# Fitting a minibinder to a DUF2262 domain-containing protein

This site on a DUF2262 domain-containing protein from Deinococcus poses a problem of mixed chemistry. Its helices present small alanines and a few larger nonpolar side chains alongside arginines, glutamate and exposed backbone. A binder has to cover the greasy patches without stranding the polar groups between them.

Target sequence: MALTFDDPVLGELTYDHEFEWWDGQTDLGGHPAELRVQAERDCPSDPAARRTLGAALTRLRETEGRVRAAVATRLLDLAEDWRDDEDDPEPLTIASVMARIVPTSVELTPDGGATLYYADGELFAGHIILAGVDASGHVTSAGIAG

Starting binder, 88 residues: SLKKEEIKEIEAKLDEIAKPLVIKLNDTPKPNEEDIAEIRELIAAALATAEELEEKGKEYGIEPDPATQPLAAFIELMAEEFEEEYGR

Backbone model:
């Protein structure tokens, strides 16, 4: 029997017993996104945890555009280094990077921070973009995985 | 055309003006009075450039590159939020 609960902000969450986190769905910047909530199994009975995690998600949904702009700014030089004149003859800009990357998932941590994941829009040969965001909404890191 | 080249120059200007705004906003979660003044000036410049791009595109019948829309939308949102938070 699956362990699930509905939170007014976090939505419907299903506990993943193997990885010990909660899975859900959300939207970021107008795109459907996978939600992973790093919270204990007893999260439904922990109002402080729910408040912290709910506030984090609410902030991120409101500020995804700010995060996207910060990510694009941080990764512009790296994306330009990867650029192949044959595939992308025009130099990249903050605007073009923002337009090409798409948020696909978010992990919330118990402290109110998060990791956002972006599809790369072919900027990095299909690698996933990761952005670290602290509890205040400050982008602390941006890079590619793979 | 000279009109198309002008549109591209405004697009490039928008990108260049937006960069310090994005950096300052991200690096200054709790702005002091000097930060607020600087951010206000950056927003005003970025917003004026986004408005110029829209106006010239309409005047010339030239659609700006659609890739500029997320950045322009970000600038407009930041202008609204900044006015709401620190309003004058």
């Amino acid at each position: 029997m699956a362990l699930t609960f509905d939170d007014p902000v976090l939505g419907e969450l299903t506990y993943d017993h193997e990885f010990e986190w909660w899975d859900g769905q959300t939207d970021l910047g107008g795109h459907p996104a996978e939600l992973r909530v790093q919270a204990e199994r007893d999260c439904p009975s922990d109002p402080a945890a729910r408040r912290t995690l709910g506030a984090a998600l609410t902030r991120l949904r409101e500020t995804e555009g700010r995060v996207r702009a910060a990510v694009a700014t941080r990764l512009l030089d790296l994306a330009e280094d990867w650029r192949d004149d044959e595939d992308d003859p025009e130099p990249l800009t903050i605007a073009s990077v923002m337009a090409r990357i798409v948020p696909t998932s978010v992990e919330l941590t118990p402290d109110g921070g998060a990791t956002l994941y972006y599809a790369d829009g072919e900027l990095f040969a299909g690698h996933i973009i990761l952005a670290g965001v602290d509890a205040s909404g400050h982008v602390t890191s941006a890079g590619i995985a793979g | 055309s000279l009109k198309k080249e002008e549109i591209k120059e405004i697009e490039a200007k928008l990108d260049e003006i937006a960069k310090p705004l994005v950096i300052k906003l991200n690096d200054t979660p709790k702005p002091n009075e000097e930060d607020i003044a600087e951010i206000r000036e950056l927003i005003a410049a970025a917003l004026a450039t986004a408005e110029e791009l829209e106006e010239k595109g309409k005047e010339y019948g030239i659609e700006p590159d659609p890739a500029t829309q997320p950045l322009a939308a970000f600038i407009e949102l930041m202008a609204e939020e900044f006015e709401e938070e620190y309003g004058r």

The starting binder met the target through its helices 1 and 3, and each new design was made from the best design so far. All structures and binding effects here are a prediction model's presumably reasonable guesses, and none was measured.

## The target's Arg66 helix and the binder's N-terminus

The predicted effect of Val22Asp + Leu77Gly was much weaker binding. Val22, on binder helix 1, had rested against the target's Ala69 and Ala70, while Leu77, on helix 3, had only grazed the target's Glu62. With both mutated, the model could not place the binder reliably. Burying a carboxylate against alanine methyl groups is costly, and glycine can loosen a helix, so either mutation could have contributed.

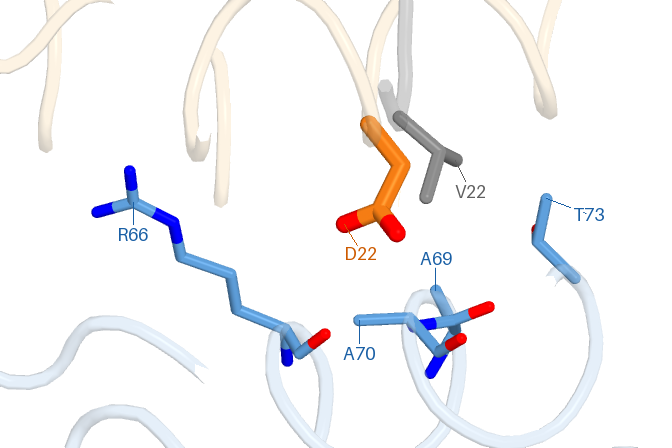
Val22Asp, laid onto the earlier design's pose, near target Arg66, Ala69, Ala70 and Thr73, with the old side chain gray, the new one orange and target residues blue, as in all close-ups. Throughout, dashed lines are the polar contacts of just the one model drawn; the text counts only contacts that most of the models share.

Under Phe74Glu, predicted affinity went up sharply. The phenylalanine on helix 3 had lain against the target's Arg66 and Ala69. Glutamate instead touched Gly65 and Arg66, making both a salt bridge with Arg66 and a hydrogen bond to its backbone. The binder's Glu81 also paired with that arginine, while Lys19 lost contact with target Thr73, and Pro70 with Met98 and Ala99. An acid apparently suited this positively charged spot better than an aromatic ring, and the mutation was carried forward.

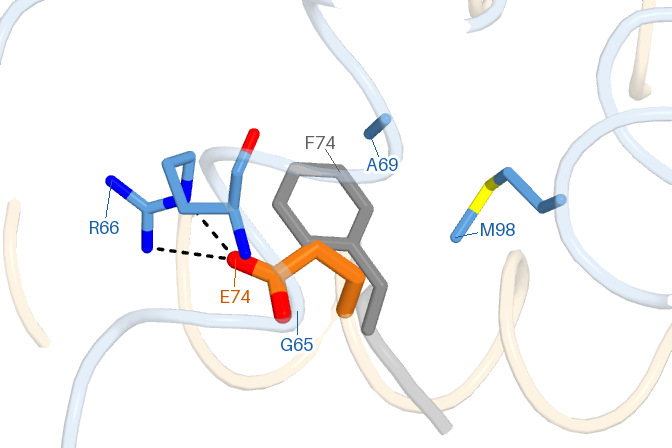
Phe74Glu beside target Gly65, Arg66, Ala69 and Met98.

As far as predicted binding went, Lys4Glu was neutral. Near the start of helix 1, neither side chain made lasting contact with the target, which probably explains why a full charge reversal mattered so little. It was not kept.

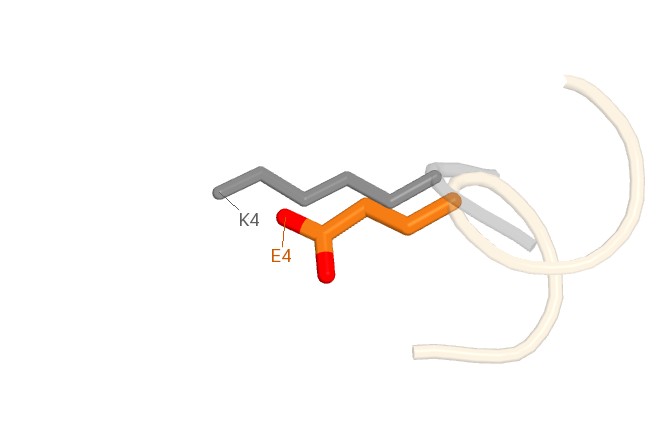
Lys4Glu, with no target residue close enough to draw.

## Helix 1 and the surface around Ile94

With Asp15Thr + Asp27Asn in place, the binder was predicted to fall far short of the best design so far. Asp15 had nestled against the target's Thr93 and Ile94 and hydrogen-bonded to the backbone of Ile94 and Ala95. Threonine retained only the Thr93 contact, and Asn27 gave up a faint brush with target Arg74. New contacts from the binder's Asn26 and Leu71 did not compensate. Aspartate is well suited to accepting hydrogen bonds from backbone amides at the start of a helix, so losing it was the likelier cause, though it was not tested alone.

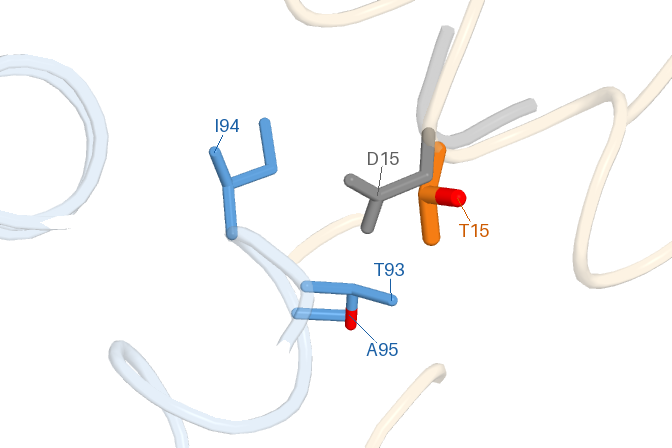
Asp15Thr beside target Thr93, Ile94 and Ala95.

When Lys19Leu + Asn26Lys was introduced, modelled binding was greatly weakened. Lys19 had leaned on the target's Ile94, whereas leucine met Leu76. Asn26 had touched target Val139 and hydrogen-bonded to its backbone, whereas lysine found no stable partner. The binder shifted, with Val22 leaving Ala69 and Ala70 for Thr73, and Ile23 losing Thr73. The two original residues may together have held helix 1 in register.

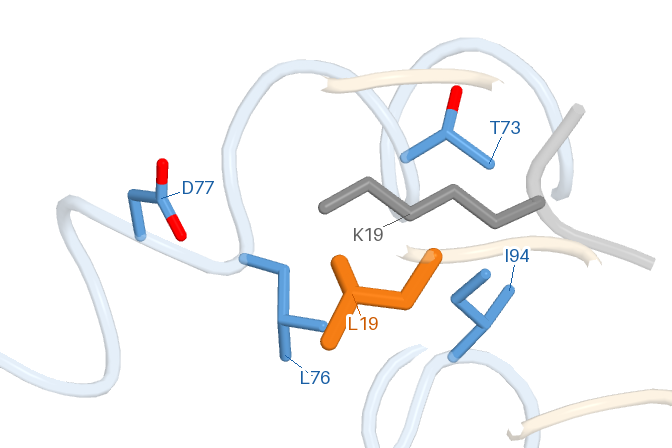
Lys19Leu beside target Thr73, Leu76, Asp77 and Ile94.

Next came Asp27Gly + Leu71Phe, and computed affinity worsened. Glycine lost the light touch on the target's Arg74. On helix 3, Leu71 had covered target Ala95 and Met98, and phenylalanine reached Ile94 as well. The binder's Lys8 and Asn26 also gained contacts, but Asp15 lost its Ile94 contact and its hydrogen bond to Ala95, and Glu74 sat less snugly against Arg66. The ring may have crowded Asp15, although the glycine could share the blame.

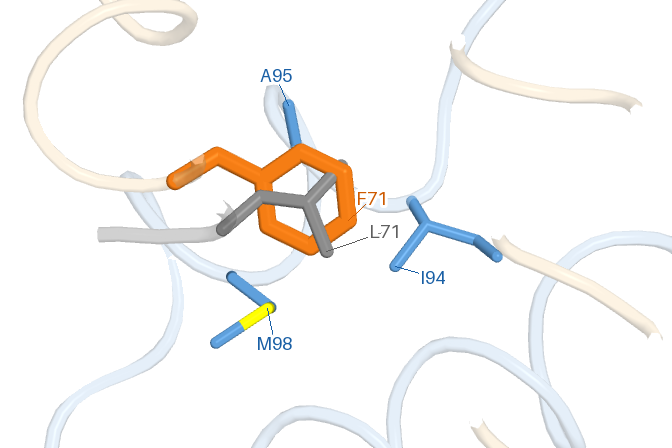
Leu71Phe beside target Ile94, Ala95 and Met98.

## Helix 3 and its neighbours on helix 1

The computed effect of Ala67Ile + Met78Phe was weaker binding. Ala67 had skimmed the target's Ala95, Ser96 and Ala99, and isoleucine pressed more firmly on the last two. Phe78 lay against target Arg66, as methionine had. The binder's Leu71 gained Ile94, but the salt bridge from Glu74 to Arg66 disappeared. Extra bulk at one or both positions may have disturbed the seating of helix 3.

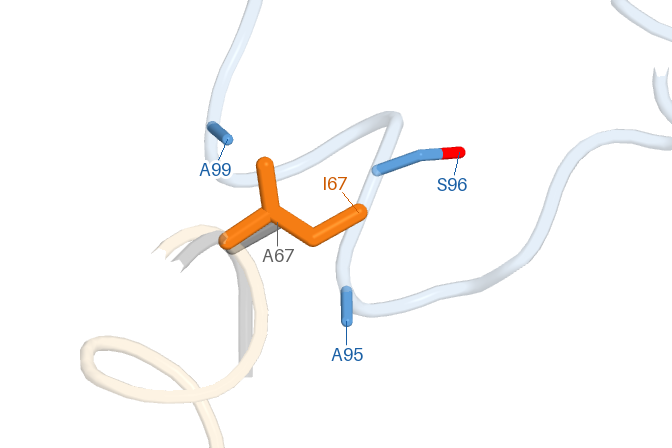
Ala67Ile beside target Ala95, Ser96 and Ala99.

Under Lys4Glu + Glu74Ser, predicted affinity went down. Position 4 again stayed clear of the target. Serine at 74 still touched the target's Gly65 but lost every interaction with Arg66. Because Lys4Glu had been neutral alone, the loss pointed to position 74, where a short, uncharged side chain seemed unable to replace glutamate's reach and charge.

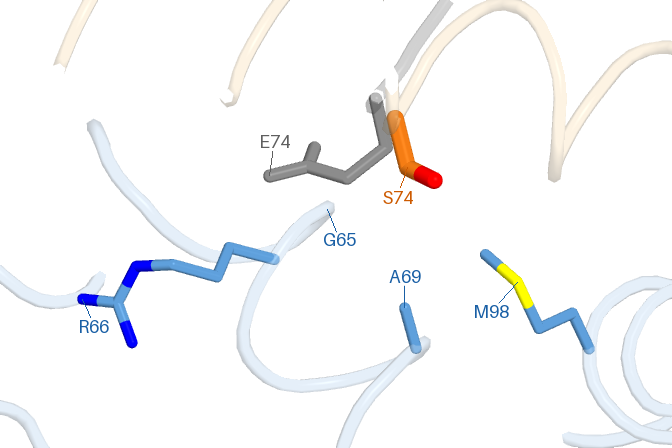
Glu74Ser beside target Gly65, Arg66, Ala69 and Met98.

As far as modelled binding went, Ala18Ile was detrimental. On helix 1, it turned a glancing contact with the target's Ile94 into a firm one, and the binder's Lys8, Asn26 and Ala67 picked up contacts too. However, Asp15 lost its hydrogen bond to Ala95, and Glu74 lost its close fit and salt bridge with Arg66. The branched side chain probably acted as a wedge, improving its own contact at the expense of others.

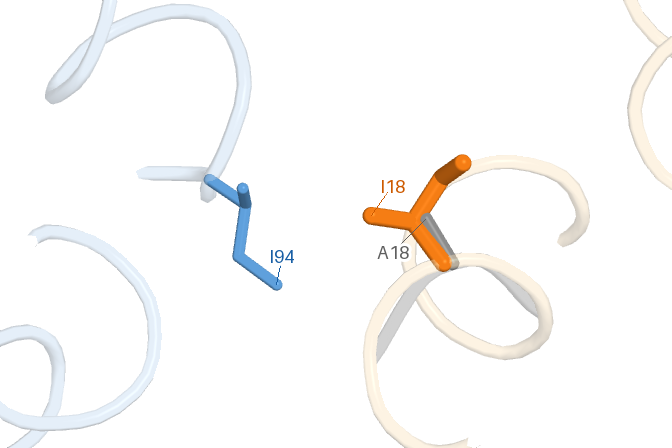
Ala18Ile beside target Ile94.

With Pro70Gly + Leu77Lys in place, the binder was predicted to outperform the best design so far. Pro70 had only brushed the target's Met98, and glycine made no lasting contact. Leu77 had been at the fringe of Arg66, whereas lysine hydrogen-bonded to the backbone of target Glu62. The binder's Lys19 regained Thr73, Asn26 reached Ala70, and Ala67 settled against Ala95.

Meanwhile Leu71 left Met98, and Glu74 lost its close fit and salt bridge with Arg66 but kept the backbone hydrogen bond. That salt bridge was therefore not essential in the predictions. The gain could have come from lysine's new bond, from helix 3 resettling without the rigid proline, or from both. The two mutations were carried forward together.

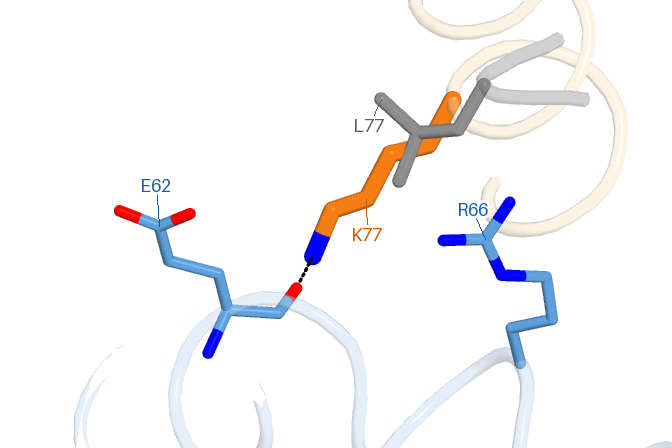
Leu77Lys beside target Glu62 and Arg66.

## The rim, the centre and the outer surface

When Lys8Gln was introduced, predicted binding was left essentially unchanged. Lys8, early in helix 1, had made only marginal contact with the target's loop residue Glu90, and glutamine made none that persisted. Such an exposed charge pair probably contributed little, and the mutation was not kept.

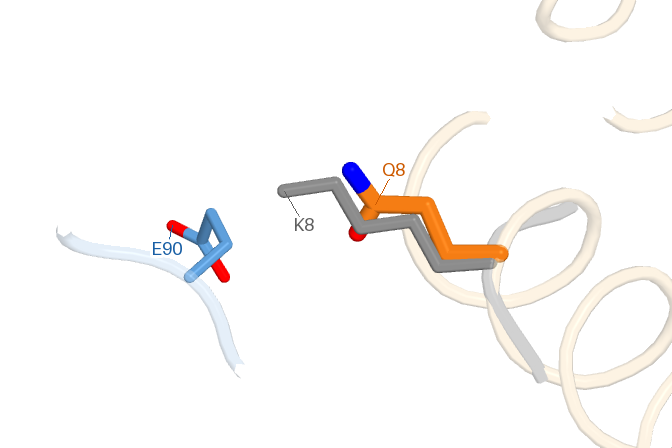
Lys8Gln beside target Glu90.

Leu25Val + Glu81Lys followed, and computed affinity was maintained. Position 25 exchanged a slight touch on the target's His138 for one on Arg66. Glu81, by now only loosely near target Glu62 and Arg66, became a lysine that hydrogen-bonded to the Glu62 backbone, while the binder's Met78 lost Arg66. Gains and losses may have cancelled, and neither mutation was retained.

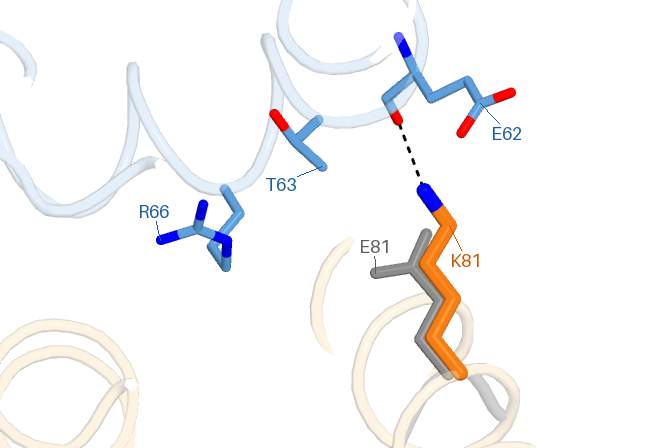
Glu81Lys beside target Glu62, Thr63 and Arg66.

The predicted effect of Val22Gln was that binding became far weaker. Valine had fitted against the target's Ala69 and Ala70, while the longer, polar glutamine touched Ala69 and Thr73. Along the same helix, Lys19 and Ile23 both lost Thr73, and Asn26 lost Ala70. This single mutation suggested that the flat alanine patch needed a compact nonpolar partner, a reading that also fitted the earlier design containing Val22Asp.

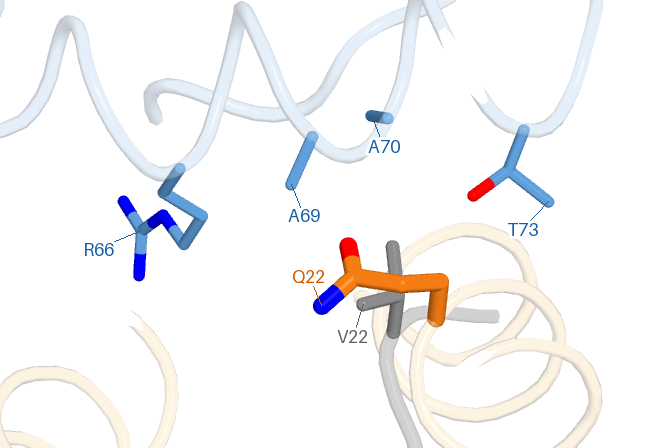
Val22Gln beside target Arg66, Ala69, Ala70 and Thr73.

Under Leu25Tyr + Glu74Arg, predicted affinity dropped steeply. Tyrosine lay against the target's Arg66, where leucine had merely skirted His138. Arginine at 74 kept glutamate's contacts with Gly65 and Met98 but lost the hydrogen bond to the Arg66 backbone. The binder's Lys77 also lost its bond to Glu62, Met78 left Arg66, and Lys19 left Thr73. Repulsion between the two arginines would fit the earlier preference for glutamate here, but crowding by the tyrosine could not be excluded.

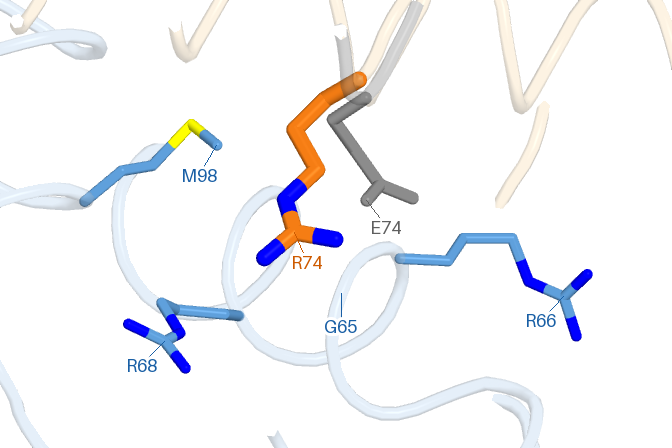
Glu74Arg beside target Gly65, Arg66, Arg68 and Met98.

As far as expected binding went, Lys4Glu + Arg40Gln was neutral. Neither position 4 on helix 1 nor position 40 on helix 2 engaged the target before or after. Making the binder more negative away from the interface seemed to offer nothing, and the pair was set aside.

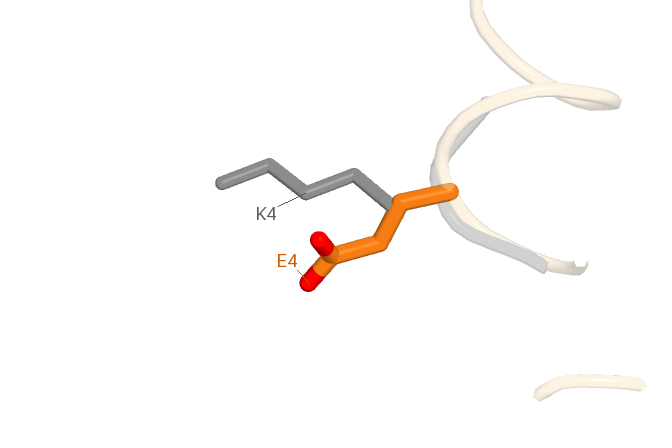
Lys4Glu, with no target residue near enough to show.

With Lys56Ala in place, the binder was predicted to match the best design so far. This helix 2 position had no lasting target contact as either lysine or alanine, so there was little to gain or lose. The mutation was not adopted.

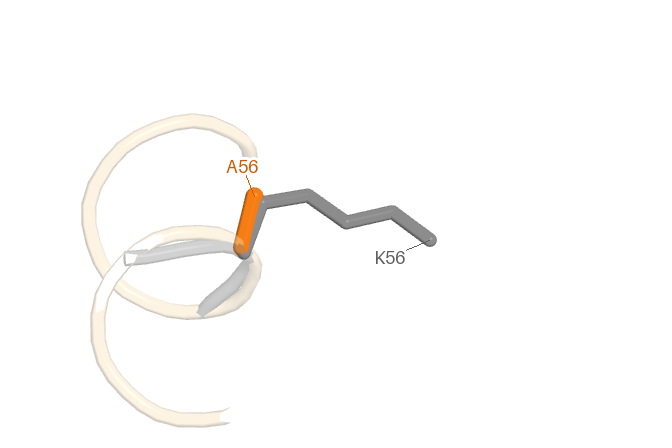
Lys56Ala, with no target residue within drawing range.

## What this target wants from a binder

The best design overall carried Pro70Gly + Phe74Glu + Leu77Lys. It was predicted to bind far better than the starting binder, with a confidently modelled interface.

Final sequence: SLKKEEIKEIEAKLDEIAKPLVIKLNDTPKPNEEDIAEIRELIAAALATAEELEEKGKEYGIEPDPATQGLAAEIEKMAEEFEEEYGR

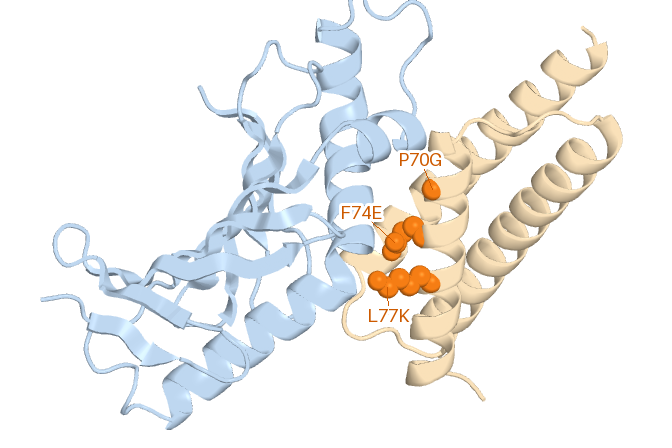
The whole final complex, with the target pale blue, the binder pale orange and the side chains that differ from the start as orange spheres.

On binder helix 1, the predictions favored a compact nonpolar residue, Val22, against the target's Ala69 and Ala70, with Lys19 and Ile23 covering Thr73. On either side, short polar residues bonded to target backbone: Asp15 to Ile94 and Ala95, and Asn26 to Val139. Both appeared worth preserving, although each was replaced only as part of a pair.

On helix 3, the predictions favored glutamate at 74, near the target's Arg66 and bonded to its backbone. They also favored lysine at 77, reaching the Glu62 backbone, in combination with glycine at 70. The binder's Ala67 and Leu71 supplied modest nonpolar contact with Ala95, and Met78 lay against Arg66.

The predictions argued against long polar or charged side chains at binder position 22, against phenylalanine, serine and probably arginine at 74, and against extra bulk at 18. Larger residues at 67, 71 and 78 also fared poorly, though only in paired mutations. Positions 4, 8, 40 and 56 tolerated the changes tried. Overall, the predictions favored a close fit that kept the hydrogen bonds to target backbone over simply adding nonpolar contact.